Student: The target is a cysteine desulfurase from Lactobacillaceae: MAFDKQVTIPSDGTYKLSENIKKYTLGDLGFVTNPAGVHVLHRALEPEKALNNAIQLKISINRELTGFKISTVSAGDVVRVDIFKNKNADEIVTLYRFFMDELMTRGVLERVNND

The starting binder is an antibody Fv: VH: QVQLVQSGAEVKKPGASVKVSCKASGYIDRMAYINWVRQAPRQGLEWMGMILPAIGLTRYAQKFKDRVTMTRDTSTSTVYMELSSLRSEDTAVYYCARDTLNVSPSEPDDYWGQGTLVTVSS VL: DIVMTQTPLSLSVTPGQPASISCRSSESLLDIGGPTFFYWYLHKPGQPPQLLIYLVSNRASGVPDRFSGSGSGTDFTLKISRVEAEDVGVYYCMQSEAYPLTFGGGTKVEIK

The predicted pose of the binder on its target:
């Protein structure tokens, strides 16, 4: 996947990076910077499982803070998972929406509406 | 700066319950978990469970799942750990701590409460 | 549960000499495409545990550069290049890859 200015999540909506995004905010929210300078957030979406055994939300923001990726992936970051069609979707989607809402409230992402 | 301030020491009899509070002063990210860890005399550190205070989500270690309850009061930025059916083996210092996954450049350490001694004696 | 086994159980060190503490996990903590959630703590009497090393090899704030962490998979090491009096305490490894979160049994470090 390539970094993009906007990302559309099927069965959810379209998001863009906030123009006012700041590196301090990324650190405060638990993003970890890899050796290439990419800021990566992992969050387990299954309450009974740690990251290594859970479906997880993964968000990557490039070094320049101009593009990002969002995915919901299986344990070990191997396969994309459609969380809205999972048999445990109620719990998984609840955490997903909580994390996405916090990212918007903290000025990292914005919802893009078709006005 | 963030501080986690715990309630004071308690002495309990076997079979009783104890409820330890952990109040955050300062900002804690809403995505951060609060963990509960204890240390019995001359023993190592033992994880008991955690709570995501923003939505009340909990996970308990299997050893404690039938006796532990973790709750929160968002209006006072406080979490609670209640341990029931106390035994002498539950004598320990109980700590609350912020989730280590949220170590950040502006808060480059996790945060631990000062500890609460719970003594269970007949 | 992932069992974390530390060696040695205790270590008596002449000031200024190096020390090395090992931690072995019962299951691999190797995570493809992500960090390894492995940590070192120092616990001094009368204080809460202090984070020394996060994500295998990163020093926490205020931790001197004489502390270093390394390892992968099942085998992890904390090294202190020159032990000082302030380094006395019990060292614990910890993993947060799987629930329950588990600590090693501890390594007590003393000055001779």
């Amino acid at each position: 996947m390539a970094f993009d200015k906007q990302v559309t999540i099927p069965s959810d909506g379209t998001y863009k990076l906030s123009e006012n995004i700041k590196k301090y905010t990324l650190g405060d929210l638990g993003f970890v910077t890899n050796p290439a300078g990419v800021h990566v957030l992992h969050r387990a979406l299954e309450p009974e499982k740690a990251l290594n055994n859970a479906i997880q939300l993964k968000i990557s923001i490039n070094r320049e803070l101009t593009g990002f990726k969002i995915s919901t992936v299986s344990a070990g970051d191997v396969v994309r998972v459609d969380i809205f069609k999972n048999k445990n979707a109620d719990e998984i989607v609840t955490l997903y929406r909580f994390f996405m809402d916090e990212l918007m409230t903290r000025g990292v992402l914005e919802r893009v509406n078709n006005d | 700066q963030v501080q986690l301030v715990q309630s004071g020491a308690e002495v309990k009899k076997p079979g009783a319950s104890v409820k330890v509070s952990c109040k955050a002063s300062g900002y804690i990210d809403r995505m951060a978990y609060i963990n509960w860890v204890r240390q019995a005399p001359r023993q190592g550190l033992e994880w008991m469970g955690m709570i995501l205070p923003a939505i009340g989500l909990t996970r308990y270690a299997q050893k404690f799942k039938d006796r532990v309850t973790m709750t929160r009061d968002t209006s006072t930025s406080t979490v609670y750990m209640e341990l029931s059916s106390l035994r002498s083996e539950d004598t320990a210092v109980y700590y609350c701590a912020r989730d280590t996954l949220n170590v950040s450049p502006s808060e480059p350490d996790d945060y631990w409460g000062q500890g609460t001694l719970v003594t269970v004696s007949s | 549960d992932i069992v974390m086994t530390q060696t040695p159980l205790s270590l008596s060190v002449t000031p200024g000499q190096p020390a090395s503490i090992s931690c072995r996990s019962s299951e691999s903590l190797l995570d493809i495409g992500g960090p390894t959630f492995f940590y070192w703590y120092l616990h001094k009497p009368g204080q809460p545990p202090q984070l020394l090393i996060y994500l295998v090899s990163n020093r926490a704030s205020g931790v001197p550069d004489r502390f270093s962490g390394s390892g992968s998979g099942t085998d992890f090491t904390l090294k202190i290049s020159r032990v000082e009096a302030e380094d006395v305490g019990v060292y614990y490894c910890m993993q947060s890859e799987a629930y329950p979160l588990t600590f090693g049994g501890g390594t007590k470090v003393e000055i001779k």

How does it sit?

Tutor: None of these binders has been made or tested, so structures and outcomes alike are predictions. Numbering is sequential along each chain; residues marked VH or VL are the binder's, and the rest are the target's.

VH Met31, Leu52, Ala54 and Ile55 gather around Phe98 on a target helix. Nearby, VH Arg30 forms a salt bridge with Glu102, while VH Tyr27 and Asp29 engage Arg106. Both chains also meet the target loop running from Pro47 to Asn53.

Student: VH Ser104 rests against Gly27, and VL Leu55 against Val32. Does VH S104A/VL L55V sacrifice binding strength?

Tutor: Yes, predicted strength falls. The variant has no reliable pose, so contacts cannot explain the loss, and neither swap can be singled out.

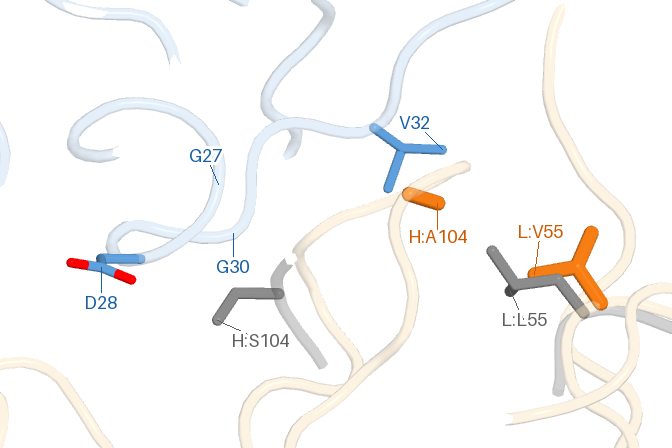
VH S104A/VL L55V is overlaid on the earlier pose near Gly27 and Val32, with old side chains gray, new ones orange and target residues blue. Throughout, dashed lines are the polar contacts of just the one model drawn; the discussion ignores those that don't recur across predictions.

Student: VH Arg30, in CDR-H1, lies against Phe98 besides pairing with Glu102. Would R30Y make a stronger or a weaker candidate?

Tutor: Weaker, the prediction suggests. Its placement is uncertain, but tyrosine cannot form the salt bridge, which may be the cost.

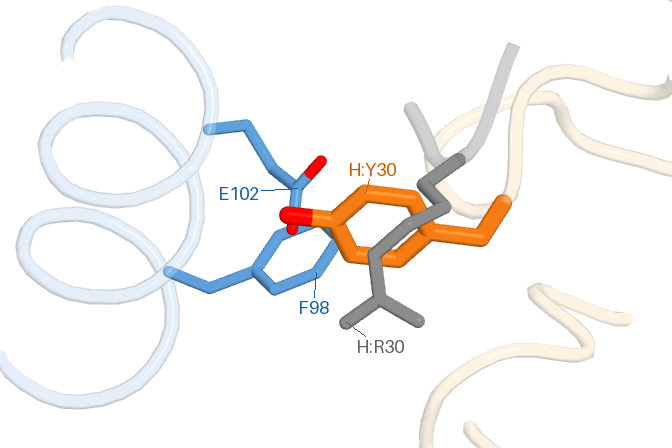
VH R30Y is overlaid on the earlier pose beside Phe98 and Glu102.

Student: VH Asn102, in CDR-H3, grazes Leu29 and Gly30. Is N102F a gain, a loss or neutral?

Tutor: A predicted loss, again without a trustworthy pose. Perhaps a bulky ring fits poorly where the small amide sits.

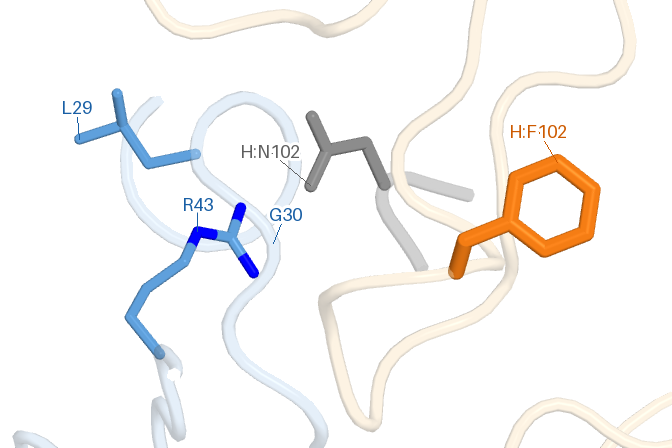
VH N102F is overlaid on the earlier pose near Leu29, Gly30 and Arg43.

Student: VL Asp31, in CDR-L1, has no lasting contact with the target. How does D31K affect the favourability of binding?

Tutor: It goes up sharply in the prediction. The lysine lies along Asn52 and hydrogen-bonds to its backbone, and VH Arg59 gains a salt bridge with Glu48. Longer reach and reversed charge may both help engage this loop. This becomes the best design so far.

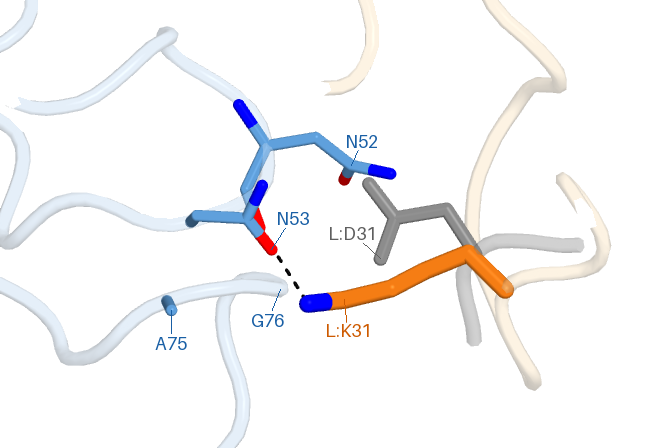
VL D31K is shown near Asn52 and Asn53, with the old binder overlaid on the new pose.

Student: Neither VH Ile28 in CDR-H1 nor VL Gly34 in CDR-L1 steadily touches the target. Does VH I28T/VL G34A weaken binding?

Tutor: No, it strengthens predicted binding. The threonine makes no steady contact, and the alanine only brushes Asn52. Alanine might stiffen its loop, but the contacts explain little, and either swap could be responsible. Both carry forward.

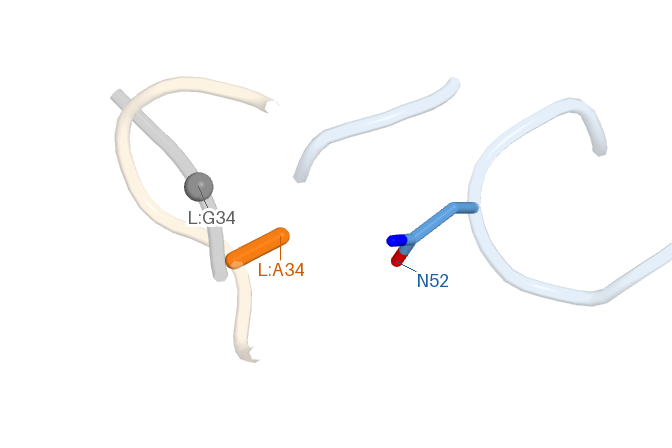
VL G34A is shown beside Asn52.

Student: VH Arg59, in CDR-H2, now leans on Glu48 and hydrogen-bonds to its backbone, while VH Glu107, in CDR-H3, has no steady partner. Does VH R59S/E107K sacrifice strength?

Tutor: No, computed strength improves, and both swaps are kept. The serine bonds to the backbone of Pro47, although VL Pro35 loses a backbone hydrogen bond to Asn52. A small donor may suit this spot, or the charge reversal may help from a distance.

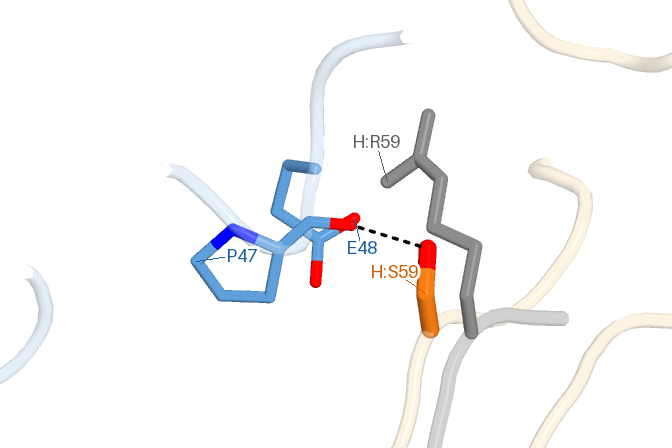
VH R59S is shown with Pro47 and Glu48.

Student: In CDR-L3, VL Ser96 skims Ala50. VL Glu97 presses against Asn52, hydrogen-bonds to it, and bonds through its own backbone to Asn53. Would VL S96W/E97S be stronger or weaker?

Tutor: Much weaker than the best design so far, by prediction. The tryptophan meets Ala50 and Leu51, but the new serine keeps only the Asn53 bond. Losing the hold on Asn52, accommodating the large ring, or both could be costly.

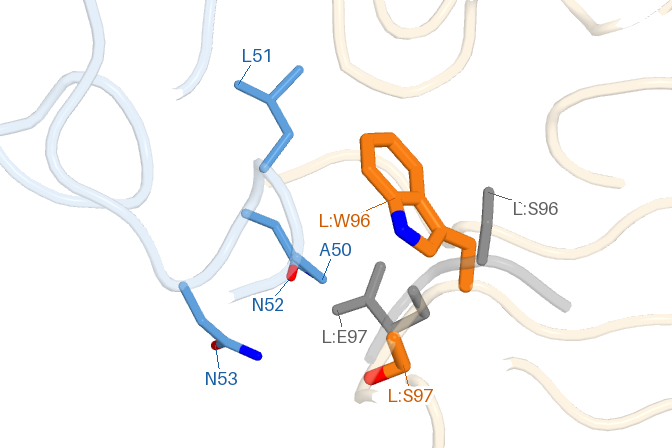
VL S96W/E97S is shown along Ala50, Leu51, Asn52 and Asn53.

Student: VH Leu57, in CDR-H2, touches Pro47 and Leu95. VL Tyr99, in CDR-L3, spreads across Glu48, Lys49 and Ala50. How would you label VH L57I/VL Y99D?

Tutor: A large predicted loss. The isoleucine keeps the same partners. The aspartate hydrogen-bonds to the backbone of Lys49 and Ala50 but packs only against Lys49. Trading a broad ring for a negative charge near Glu48 is the likelier cause, though the pair leaves that open.

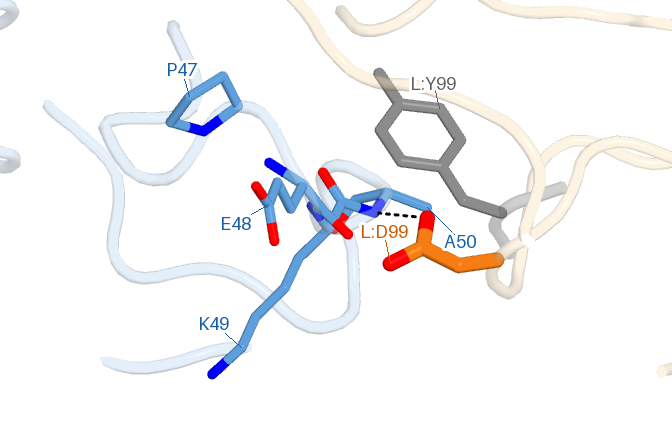
VL Y99D is shown with Glu48, Lys49 and Ala50.

Student: VL Lys31 lies against Asn52, which VL Ala34 just reaches. What does reverting them with K31D/A34G do to the favourability of binding?

Tutor: It drops steeply as modelled. The aspartate hydrogen-bonds to Asn52, the glycine loses touch, and VH Ser59 loses its bond to Pro47. Two swaps are involved, but this agrees with the earlier gain from lysine alone. A hydrogen bond to Asn52 apparently isn't enough.

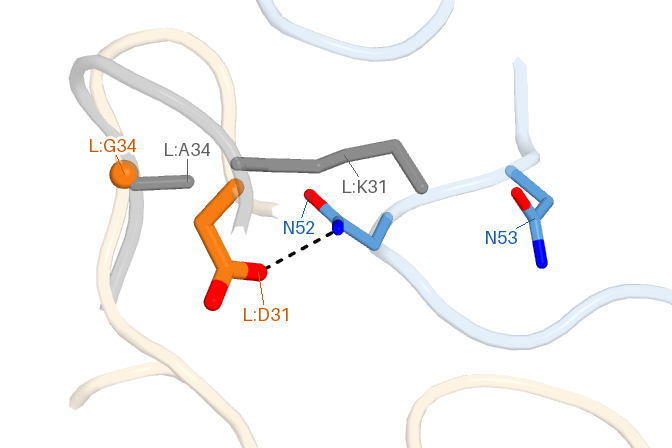
VL K31D/A34G is shown near Asn52 and Asn53.

Student: In CDR-H2, VH Leu52 contacts Phe98, and VH Ser59 holds the Pro47 backbone. Does VH L52P/S59W weaken binding?

Tutor: Yes, the predicted weakening is severe. The pose shifts, with the proline on Pro47 and the tryptophan on Glu48. VH Ile55 trades Phe98 for Thr94, VH Leu57 leaves Leu95, and VH Ser106 leaves Gly30. VH Pro53 gains Phe99, but VH Arg98 approaches the similarly charged Arg43. Together the swaps probably disrupt the fit against the helix.

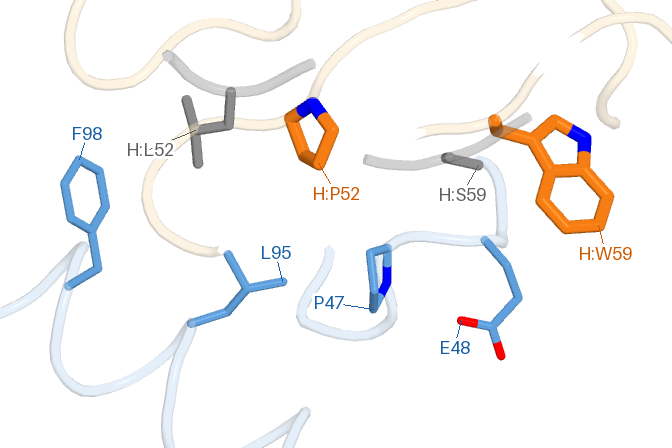
VH L52P/S59W is shown with Pro47, Glu48, Leu95 and Phe98.

Student: Back to VL Tyr99, lying over Glu48, Lys49 and Ala50. Does Y99F sacrifice strength?

Tutor: No, predicted strength is about the same. Phenylalanine covers the same residues, suggesting that the ring matters more than the hydroxyl. The best design so far keeps tyrosine.

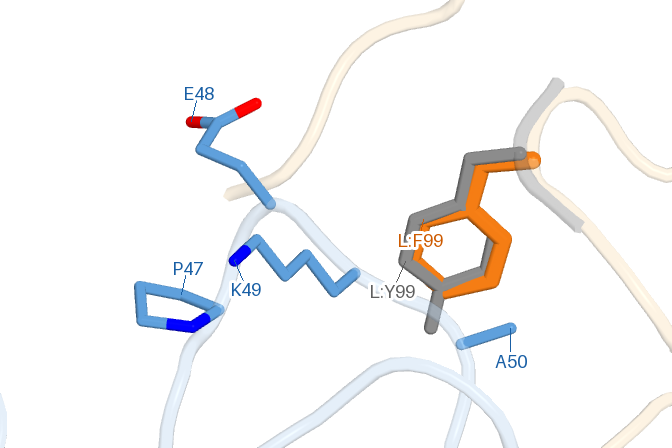
VL Y99F is shown against Glu48, Lys49 and Ala50.

Student: VL Glu97 has its packing and hydrogen bond at Asn52, plus the backbone bond to Asn53. Would E97L be a stronger or a weaker candidate?

Tutor: Weaker, it seems from the prediction. Leucine keeps the packing and the backbone bond but cannot hydrogen-bond to Asn52. The serine variant also loses that bond, so it probably contributes.

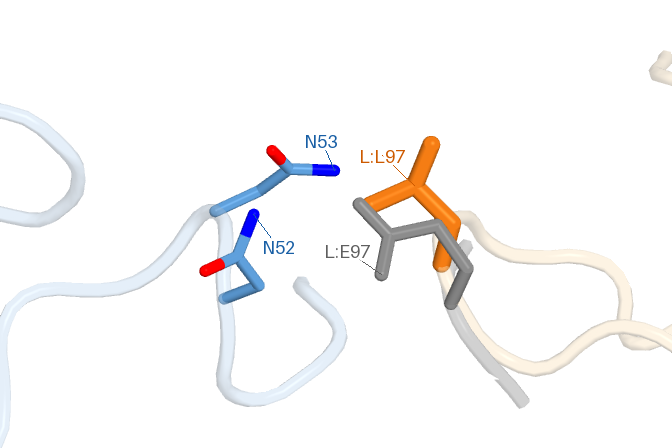
VL E97L is shown beside Asn52 and Asn53.

Student: VH Ala54, in CDR-H2, sits on Phe98, and VL Phe37, in CDR-L1, now rests on Asn52. Is VH A54E/VL F37L a gain, a loss or neutral?

Tutor: A large computed loss. The glutamate still meets Phe98, while the leucine hardly reaches Asn52. Charge on a hydrophobic patch and thinner packing at the loop are both plausible causes.

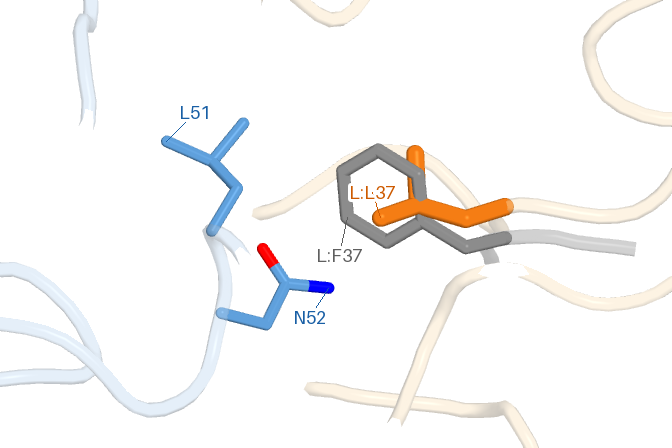
VL F37L is shown with Leu51 and Asn52.

Student: VH Tyr33, in CDR-H1, lightly touches Arg43 and Leu95, and VH Ser106, in CDR-H3, sits against Gly30. How does VH Y33V/S106Q affect the favourability of binding?

Tutor: It is predicted to go down. The glutamine keeps Gly30 and adds Val32, but the valine has no steady contact. The tyrosine may support neighbouring loops, though the contacts don't settle the cause.

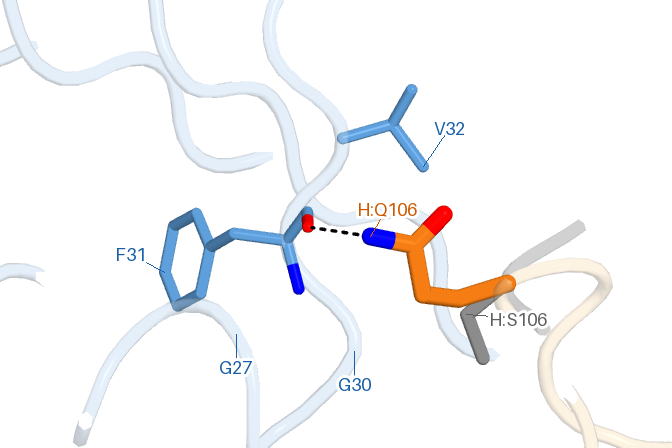
VH S106Q is shown near Gly30 and Val32.

Student: VH Leu52 packs against Phe98. Does L52F weaken binding?

Tutor: Yes, as modelled it does. The ring reaches Leu95, Phe98 and Phe99, and VH Ile55 gains Leu95. However, VH Met31 loses Phe98, and VH Ser59 loses its Pro47 bond. The larger side chain seems to win contacts at its neighbours' expense.

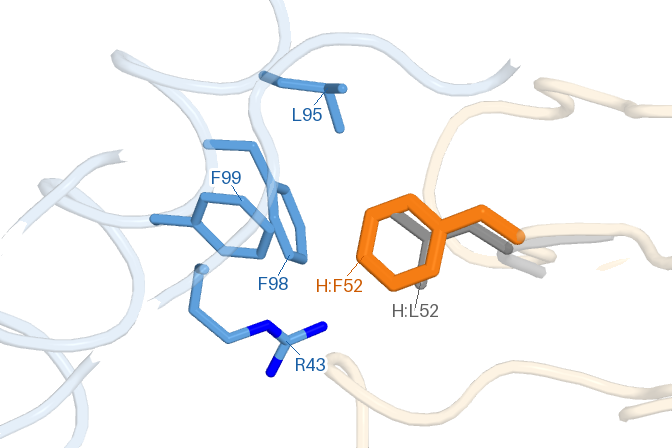
VH L52F is shown among Leu95, Phe98 and Phe99.

Student: Which design is best overall?

Tutor: The one carrying VH I28T/R59S/E107K and VL D31K/G34A: VH: QVQLVQSGAEVKKPGASVKVSCKASGYTDRMAYINWVRQAPRQGLEWMGMILPAIGLTSYAQKFKDRVTMTRDTSTSTVYMELSSLRSEDTAVYYCARDTLNVSPSKPDDYWGQGTLVTVSS VL: DIVMTQTPLSLSVTPGQPASISCRSSESLLKIGAPTFFYWYLHKPGQPPQLLIYLVSNRASGVPDRFSGSGSGTDFTLKISRVEAEDVGVYYCMQSEAYPLTFGGGTKVEIK

It is predicted to bind far better than the start, with a confidently modelled interface.

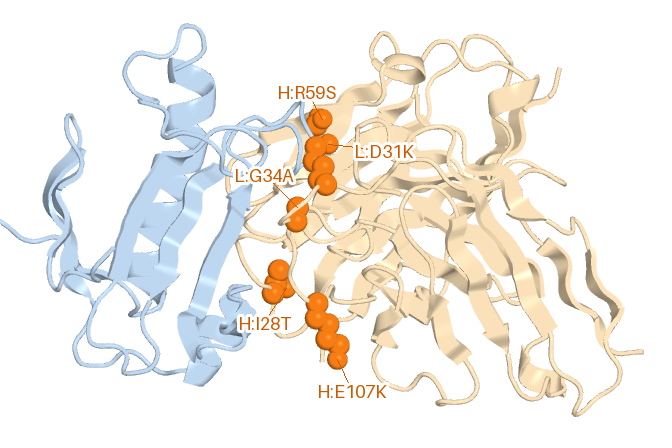
The final complex shows the target in pale blue and the binder in pale orange, with side chains that differ from the start as orange spheres.

Student: So what does this target want from a binder?

Tutor: Around Phe98, the predictions favor hydrophobic side chains that fit together: VH Met31, Leu52, Ala54 and Ile55, with VH Leu57 on neighbouring Leu95. At the edge of that patch, they favor positive VH Arg30 facing Glu102, while VH Tyr27 bonds to Arg106.

Along the target loop, they favor surrounding Asn52 with long, positive VL Lys31, aromatic VL Phe37 and hydrogen-bonding VL Glu97. The lysine is the only swap that shows a gain on its own. VL position 99 suits either tyrosine or phenylalanine, and small, polar VH Ser59 fits beside Pro47.

They argue against aromatic replacements at VH positions 30, 52 and 102. Less certainly, since these come from paired swaps, they discourage acids at VH 54 and VL 99, proline at VH 52, and tryptophan at VH 59 or VL 96. Added contacts tend not to improve predicted binding when they displace existing ones.